Engineer: A tryptophan, next to a proline in a loop, marks the binding site on our target, a gene transfer agent family protein from Paracoccaceae.

Target sequence: MAGAVDLVWPGGENAFRLGIGELQALQTATGMGPEHLLGLLQLGSWKVEQLEAILRNGLIGGGMEKAEATRLIRQTFSRGFGVALFKPACIQIMQAALYGPEDDPVGELSAVPETVPPDLNTDDGASAASTDLAP

Starting minibinder: DDLEEIIYIINQILILLEFIRILKESVENGKLSPEEAEYFLKKFLEQMEKNLREFRERQERRERRERRERR

In silico complex, binder last:
């Protein structure tokens, strides 16, 4: 899994990955962009639900089924660990998502537009109607 | 660019020191065994080193791009 990090955390040893879909879900769940969220984690101004959202979406992006990820998070958080113990893993997950192998079309593909037009890649289907609305 | 790397490294050290503090507290409070804490720290350090290497590679790519764009 490109861009995944294998972490040992209180919930076990798992692969975490925040691809673009997981980053969007995380933005919706937390109400803030990924760089903003990472900044809050590093400054110590985080909320418990933010840690849970990062871990859950990271597990899903790393290949875990949604129900299983939700269950693992609930089990792990209920074990009486200090909640701050989860923060370092969250930071590494966010750093991998923002600075990892998937992150930089700018340096390697300078001729490619910096704004990523996913509709130009159309991996989901060549005839996706939603892409026809774009320029 | 050297400054950006220095700032990145300082931030990673601050994160590591906080993690060490959290691990120590968790062991003192009985939430982790000392063996678990040592293992978590080892794995965290391995990932930090990988992240630093990737950061440096990105900075090098960005610098090449920026030079081309100015010319």

How do they meet?

Analyst: The binder's first helix lies against the target helix carrying Pro88, while its second reaches the strand and loop around target Val8 and Trp9. Every structure and outcome here is computed, and none is measured.

Engineer: What does changing binder Lys43 to Arg, in the second helix, do?

Analyst: Predicted binding is stronger. Both side chains touch target Val8, but arginine also forms a salt bridge with Glu13, probably helped by its broad charged tip. The binder shifts, and its Asn11 gains a hydrogen bond to target Gln95. This becomes the working design.

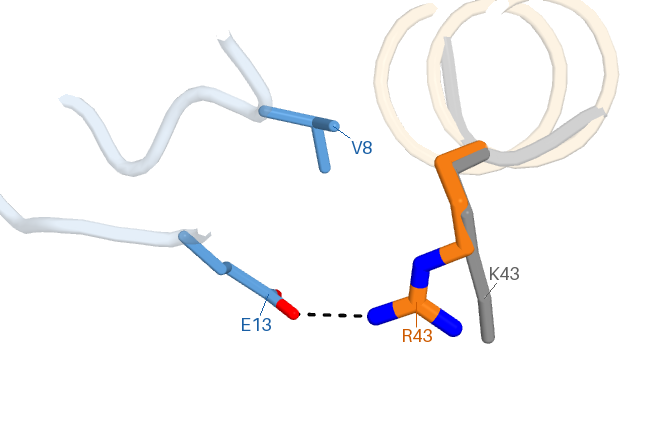
Lys43 to Arg near target Val8 and Glu13, with the old side chain gray, the new one orange and target residues blue. Here and below, any dashes link polar atoms that lie close in one sampled model; the text follows the consensus of the predictions, so the two can differ.

Engineer: What about Asn11 to Tyr, Leu32 to Gly and Phe40 to Tyr?

Analyst: Predicted binding is much weaker, with no reliable placement. In the working design, Asn11 bonds to target Gln95, Leu32 in the binder's loop covers Phe81 and Leu85, and Phe40 meets Pro10. Glycine removes a hydrophobic side chain, but any of these substitutions could be responsible.

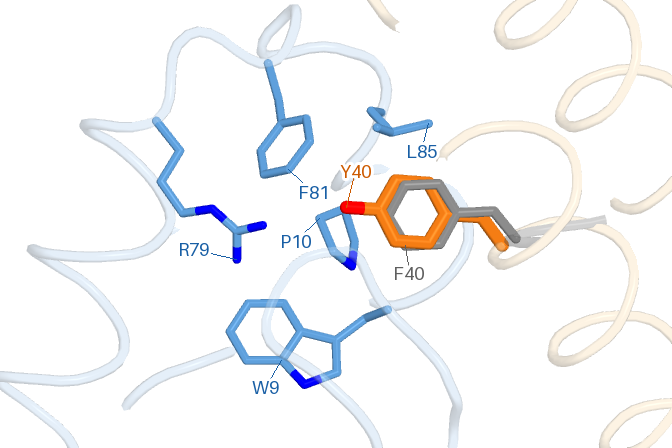
Phe40 to Tyr near target Trp9, Pro10 and Phe81.

Engineer: And Phe19 to Gln, Arg43 to Val and Arg58 to Met?

Analyst: That set is predicted to be very harmful, leaving the binder's position uncertain. Glutamine puts a polar group where Phe19 meets target Pro88, valine cannot pair with target Glu13, and Arg58's contact with target Pro101 may suffer too.

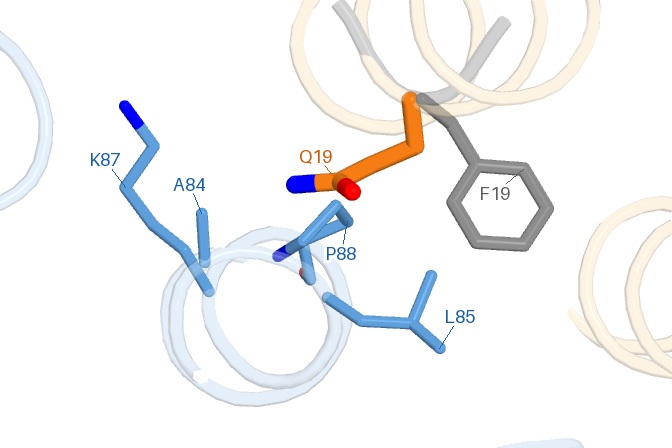
Phe19 to Gln near target Leu85 and Pro88.

Engineer: Suppose we combine Glu18 to Phe, Ile22 to Ser and Leu32 to Glu.

Analyst: This candidate is expected to be a far weaker binder, without a dependable pose. It gives up Glu18's salt bridge to target Lys87 and puts polar groups where Ile22 and Leu32 cover the target's hydrophobic Phe81, Ala84, Leu85 and Pro88. Either could matter.

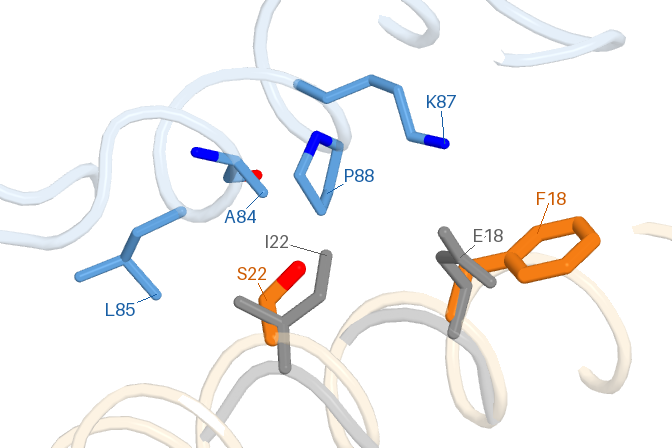
Ile22 to Ser and Glu18 to Phe near target Ala84, Leu85 and Lys87.

Engineer: How about Gln12 to Glu with Ile15 to Phe, in the first helix?

Analyst: Predicted binding is much weaker, and no trustworthy arrangement emerges. Gln12 only grazes the target, whereas Ile15 nestles against its Ile91 and Gln92. A ring may crowd that spot, though the new charge could contribute.

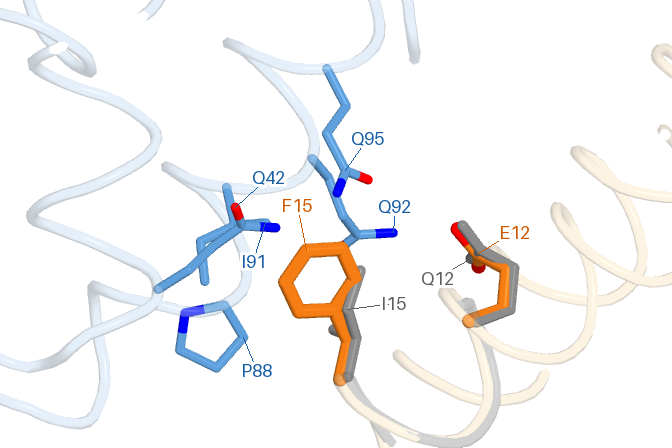
Ile15 to Phe and Gln12 to Glu near target Ile91, Gln92 and Gln95.

Engineer: Phe40 to Val with Lys50 to His?

Analyst: The pair is predicted to be very harmful, and the docking becomes uncertain. Valine may be too short to reach target Pro10, while mostly neutral histidine is unlikely to preserve Lys50's salt bridge with target Asp6.

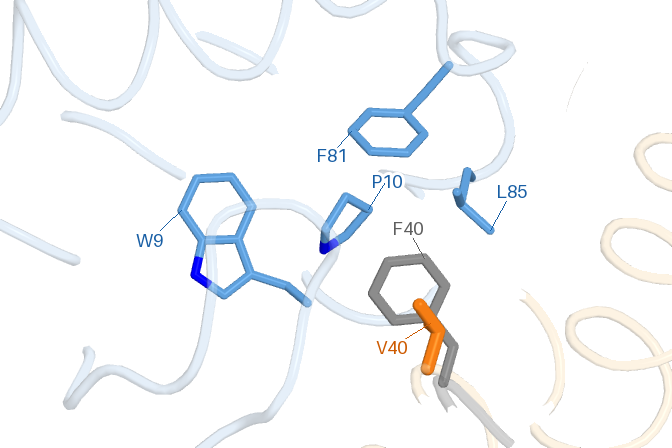
Phe40 to Val near target Trp9 and Pro10.

Engineer: What comes of Tyr8 to Phe, Phe19 to Met and Lys50 to Arg?

Analyst: Together they are predicted to be helpful, and all enter the working design. As the pose shifts, flexible Met19 keeps target Pro88 and adds Leu85, while Arg50 pairs with target Glu13 instead of Asp6. Binder position 8 has no lasting contact either way. The credit cannot be divided.

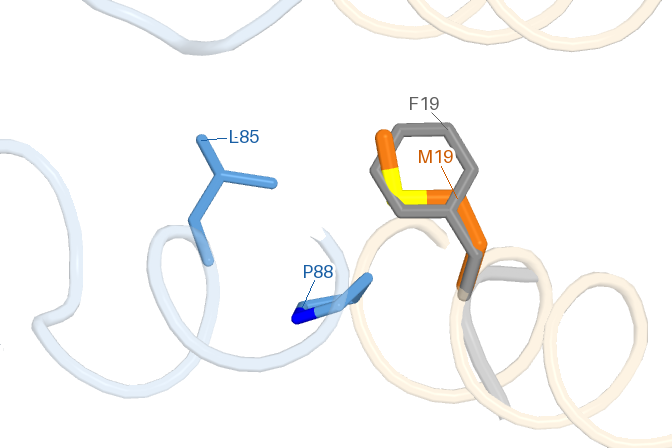
Phe19 to Met near target Leu85 and Pro88.

Engineer: Consider Glu4 to Gln, Arg61 to Glu and Arg62 to Phe.

Analyst: Predicted binding is weaker. Binder positions 4 and 61 make no persistent contact before or after. Phe62 settles on target Pro105 and Val106, where arginine only brushes Asn121 and Gly125. The binder moves, and this added packing leaves the decline unexplained.

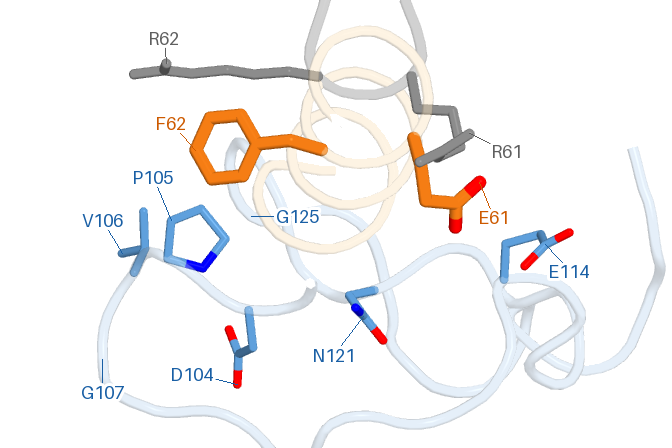
Arg62 to Phe and Arg61 to Glu near target Pro105 and Val106.

Engineer: And Ile7 to Met, Ile15 to Leu and Arg43 to Gly?

Analyst: We get what is expected to be a weaker binder. Position 7 still lacks a stable contact, and Leu15 keeps target Ile91 but trades Gln92 for Pro88. Both salt bridges to target Glu13, from Arg43 and Arg50, disappear, a plausible cost.

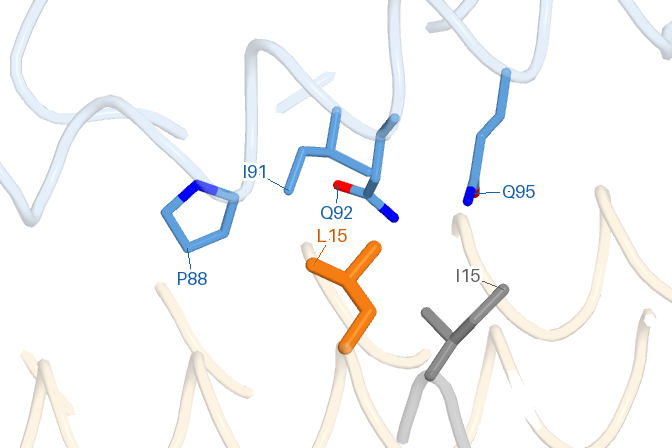
Ile15 to Leu near target Pro88, Ile91 and Gln92.

Engineer: What does Ile22 to Phe do alone?

Analyst: Predicted binding is far weaker, with no credible pose. Isoleucine fits against target Ala84, Leu85 and Pro88. Phenylalanine is hydrophobic too, so its bulk or shape is the likely problem.

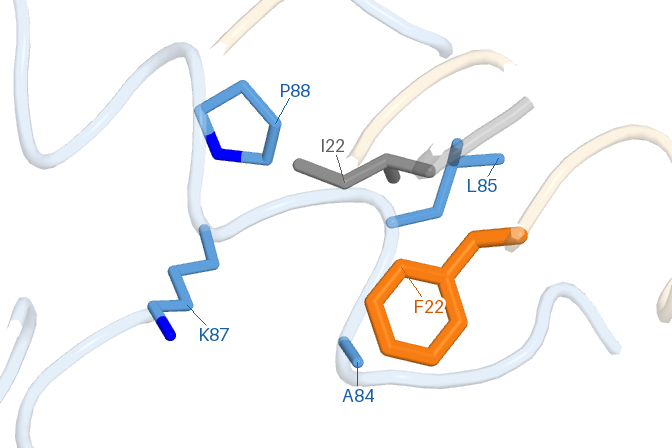
Ile22 to Phe near target Ala84, Leu85 and Pro88.

Engineer: Take Asn51 to Gln with Arg65 to Tyr, in the second helix.

Analyst: Predicted binding is much stronger, and both join the working design. Gln51 keeps the hydrogen bond to target Gln92, and neither residue at 65 holds a contact. The binder resettles: its Leu23 reaches target Leu85, and Phe40 exchanges target Phe81 for Val8 and Trp9. Glutamine's extra length may allow this, but neither substitution is isolated.

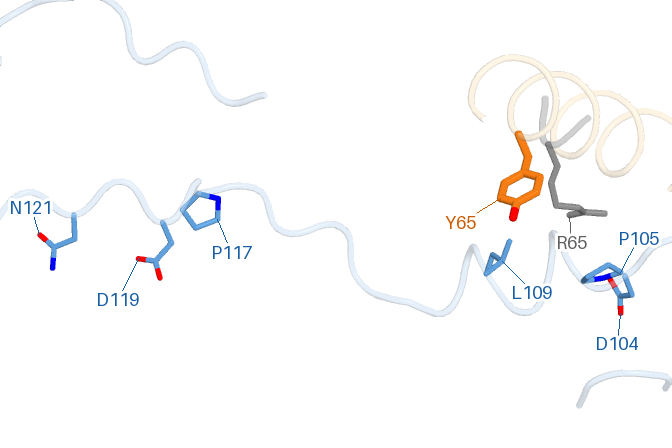
Arg65 to Tyr near target Asp104 and Pro105.

Engineer: What about just Arg43 to His?

Analyst: It is predicted to be very harmful. Histidine still touches target Val8 but loses the Glu13 salt bridge. The pose shifts, and binder Asn11 and Leu23 lose their partners. Arginine's reach and charge together seem to hold the arrangement.

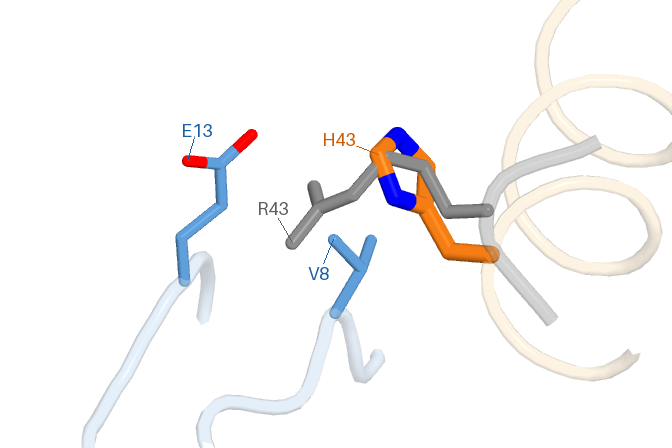
Arg43 to His near target Val8 and Glu13.

Engineer: Leu32 to Met, Phe44 to Tyr and Arg58 to Tyr?

Analyst: This candidate is expected to be a much weaker binder. Met32 retains target Phe81, and Tyr44 turns a glancing contact into a hydrogen bond with Gln92. Tyr58 loses target Pro101, but the contacts hardly explain so large a decline.

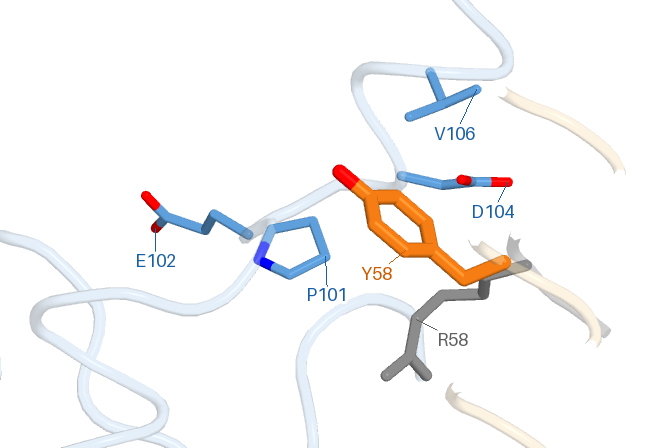
Arg58 to Tyr near target Pro101 and Glu102.

Engineer: How does Asn11 to Ser with Arg62 to Tyr fare?

Analyst: Predicted binding is weaker. Serine preserves the hydrogen bond to target Gln95, but Tyr62 loses the contact arginine now has with Val106. Binder Gln51 also stops bonding to target Gln92, and either loss may count.

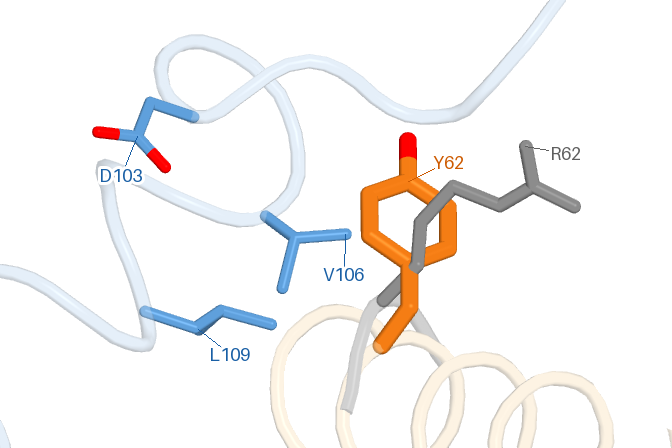
Arg62 to Tyr near target Asp103 and Val106.

Engineer: And Ile7 to Leu, Arg58 to Tyr and Tyr65 to Arg?

Analyst: The combination is predicted to be harmful. Tyr58 keeps target Pro101 here, and binder positions 7 and 65 still hold no contact. Yet the binder moves, pulling Leu23 off target Leu85 and Phe40 off Val8 and Trp9. Those contacts arrive in the candidate introducing Tyr65, hinting at an indirect role for it.

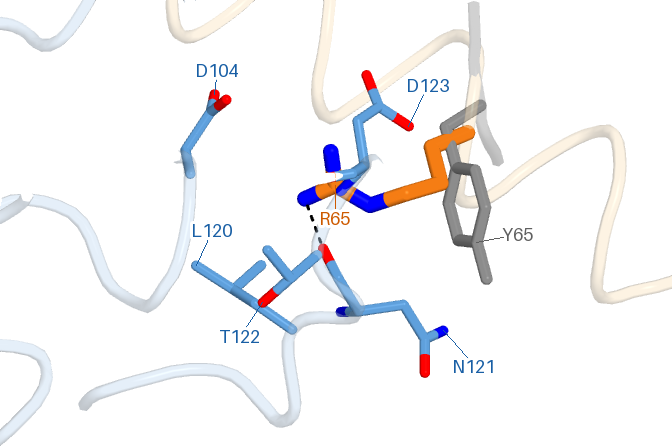
Tyr65 to Arg near target Asp104 and Asn121.

Engineer: What happens with Arg43 to Trp, Gln47 to Thr and Tyr65 to Trp?

Analyst: Predicted binding is far weaker. Trp43 touches target Val8 but cannot form the Glu13 salt bridge. Shorter Thr47 stays against target Leu7 while losing hydrogen bonds to Gln92 and the Val8 backbone. Trp65, like tyrosine, finds no steady partner. The polar losses probably matter.

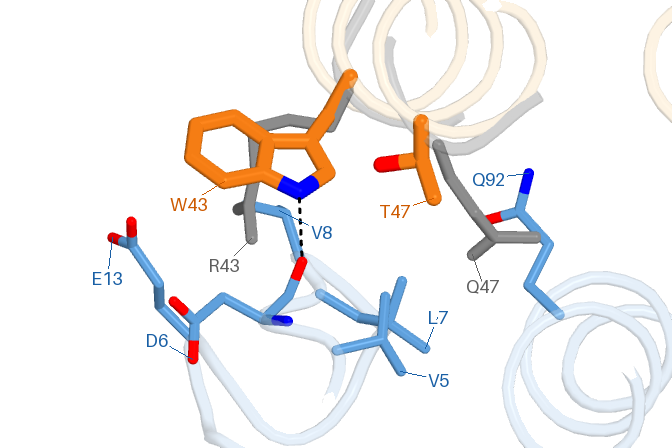
Gln47 to Thr and Arg43 to Trp near target Val8, Glu13 and Gln92.

Engineer: And Ile15 to Val by itself?

Analyst: It is predicted to be very harmful. Valine keeps target Gln92 but trades Ile91 for Pro88, and binder Asn11 and Leu23 lose their contacts. One missing carbon seems enough to reseat the helix.

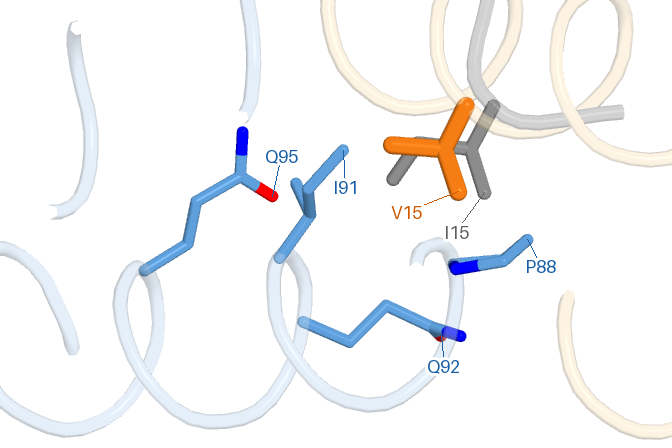
Ile15 to Val near target Pro88, Ile91 and Gln92.

Engineer: Which design is best overall?

Analyst: The one carrying Phe8, Met19, Arg43, Arg50, Gln51 and Tyr65. It is expected to be a much stronger binder than the start, with a confidently modelled interface.

Its sequence: DDLEEIIFIINQILILLEMIRILKESVENGKLSPEEAEYFLKRFLEQMERQLREFRERQERRERYERRERR

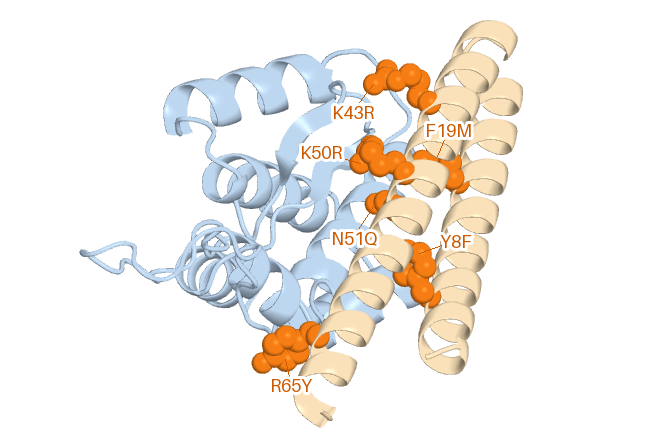
The whole final complex, with the target pale blue, the binder pale orange and changed side chains as orange spheres.

Engineer: So what does this target want from a binder?

Analyst: The predictions favor closely fitted hydrophobic side chains bordered by polar partners. Single substitutions give the clearest evidence: binder Ile15 against target Ile91, Ile22 against Ala84, Leu85 and Pro88, and Arg43 paired with Glu13.

Less directly, they favor binder Met19, Leu23 and Leu32 over the target's hydrophobic patch, and Phe40 against its Trp9 and Pro10. Around these, binder Glu18 pairs with target Lys87 and Arg50 with Glu13, while Asn11 hydrogen-bonds to Gln95, and Gln47 and Gln51 to Gln92.

They argue against shrinking Ile15, enlarging Ile22 or removing the charge at binder position 43, and, more tentatively, against placing polar side chains on the hydrophobic patch.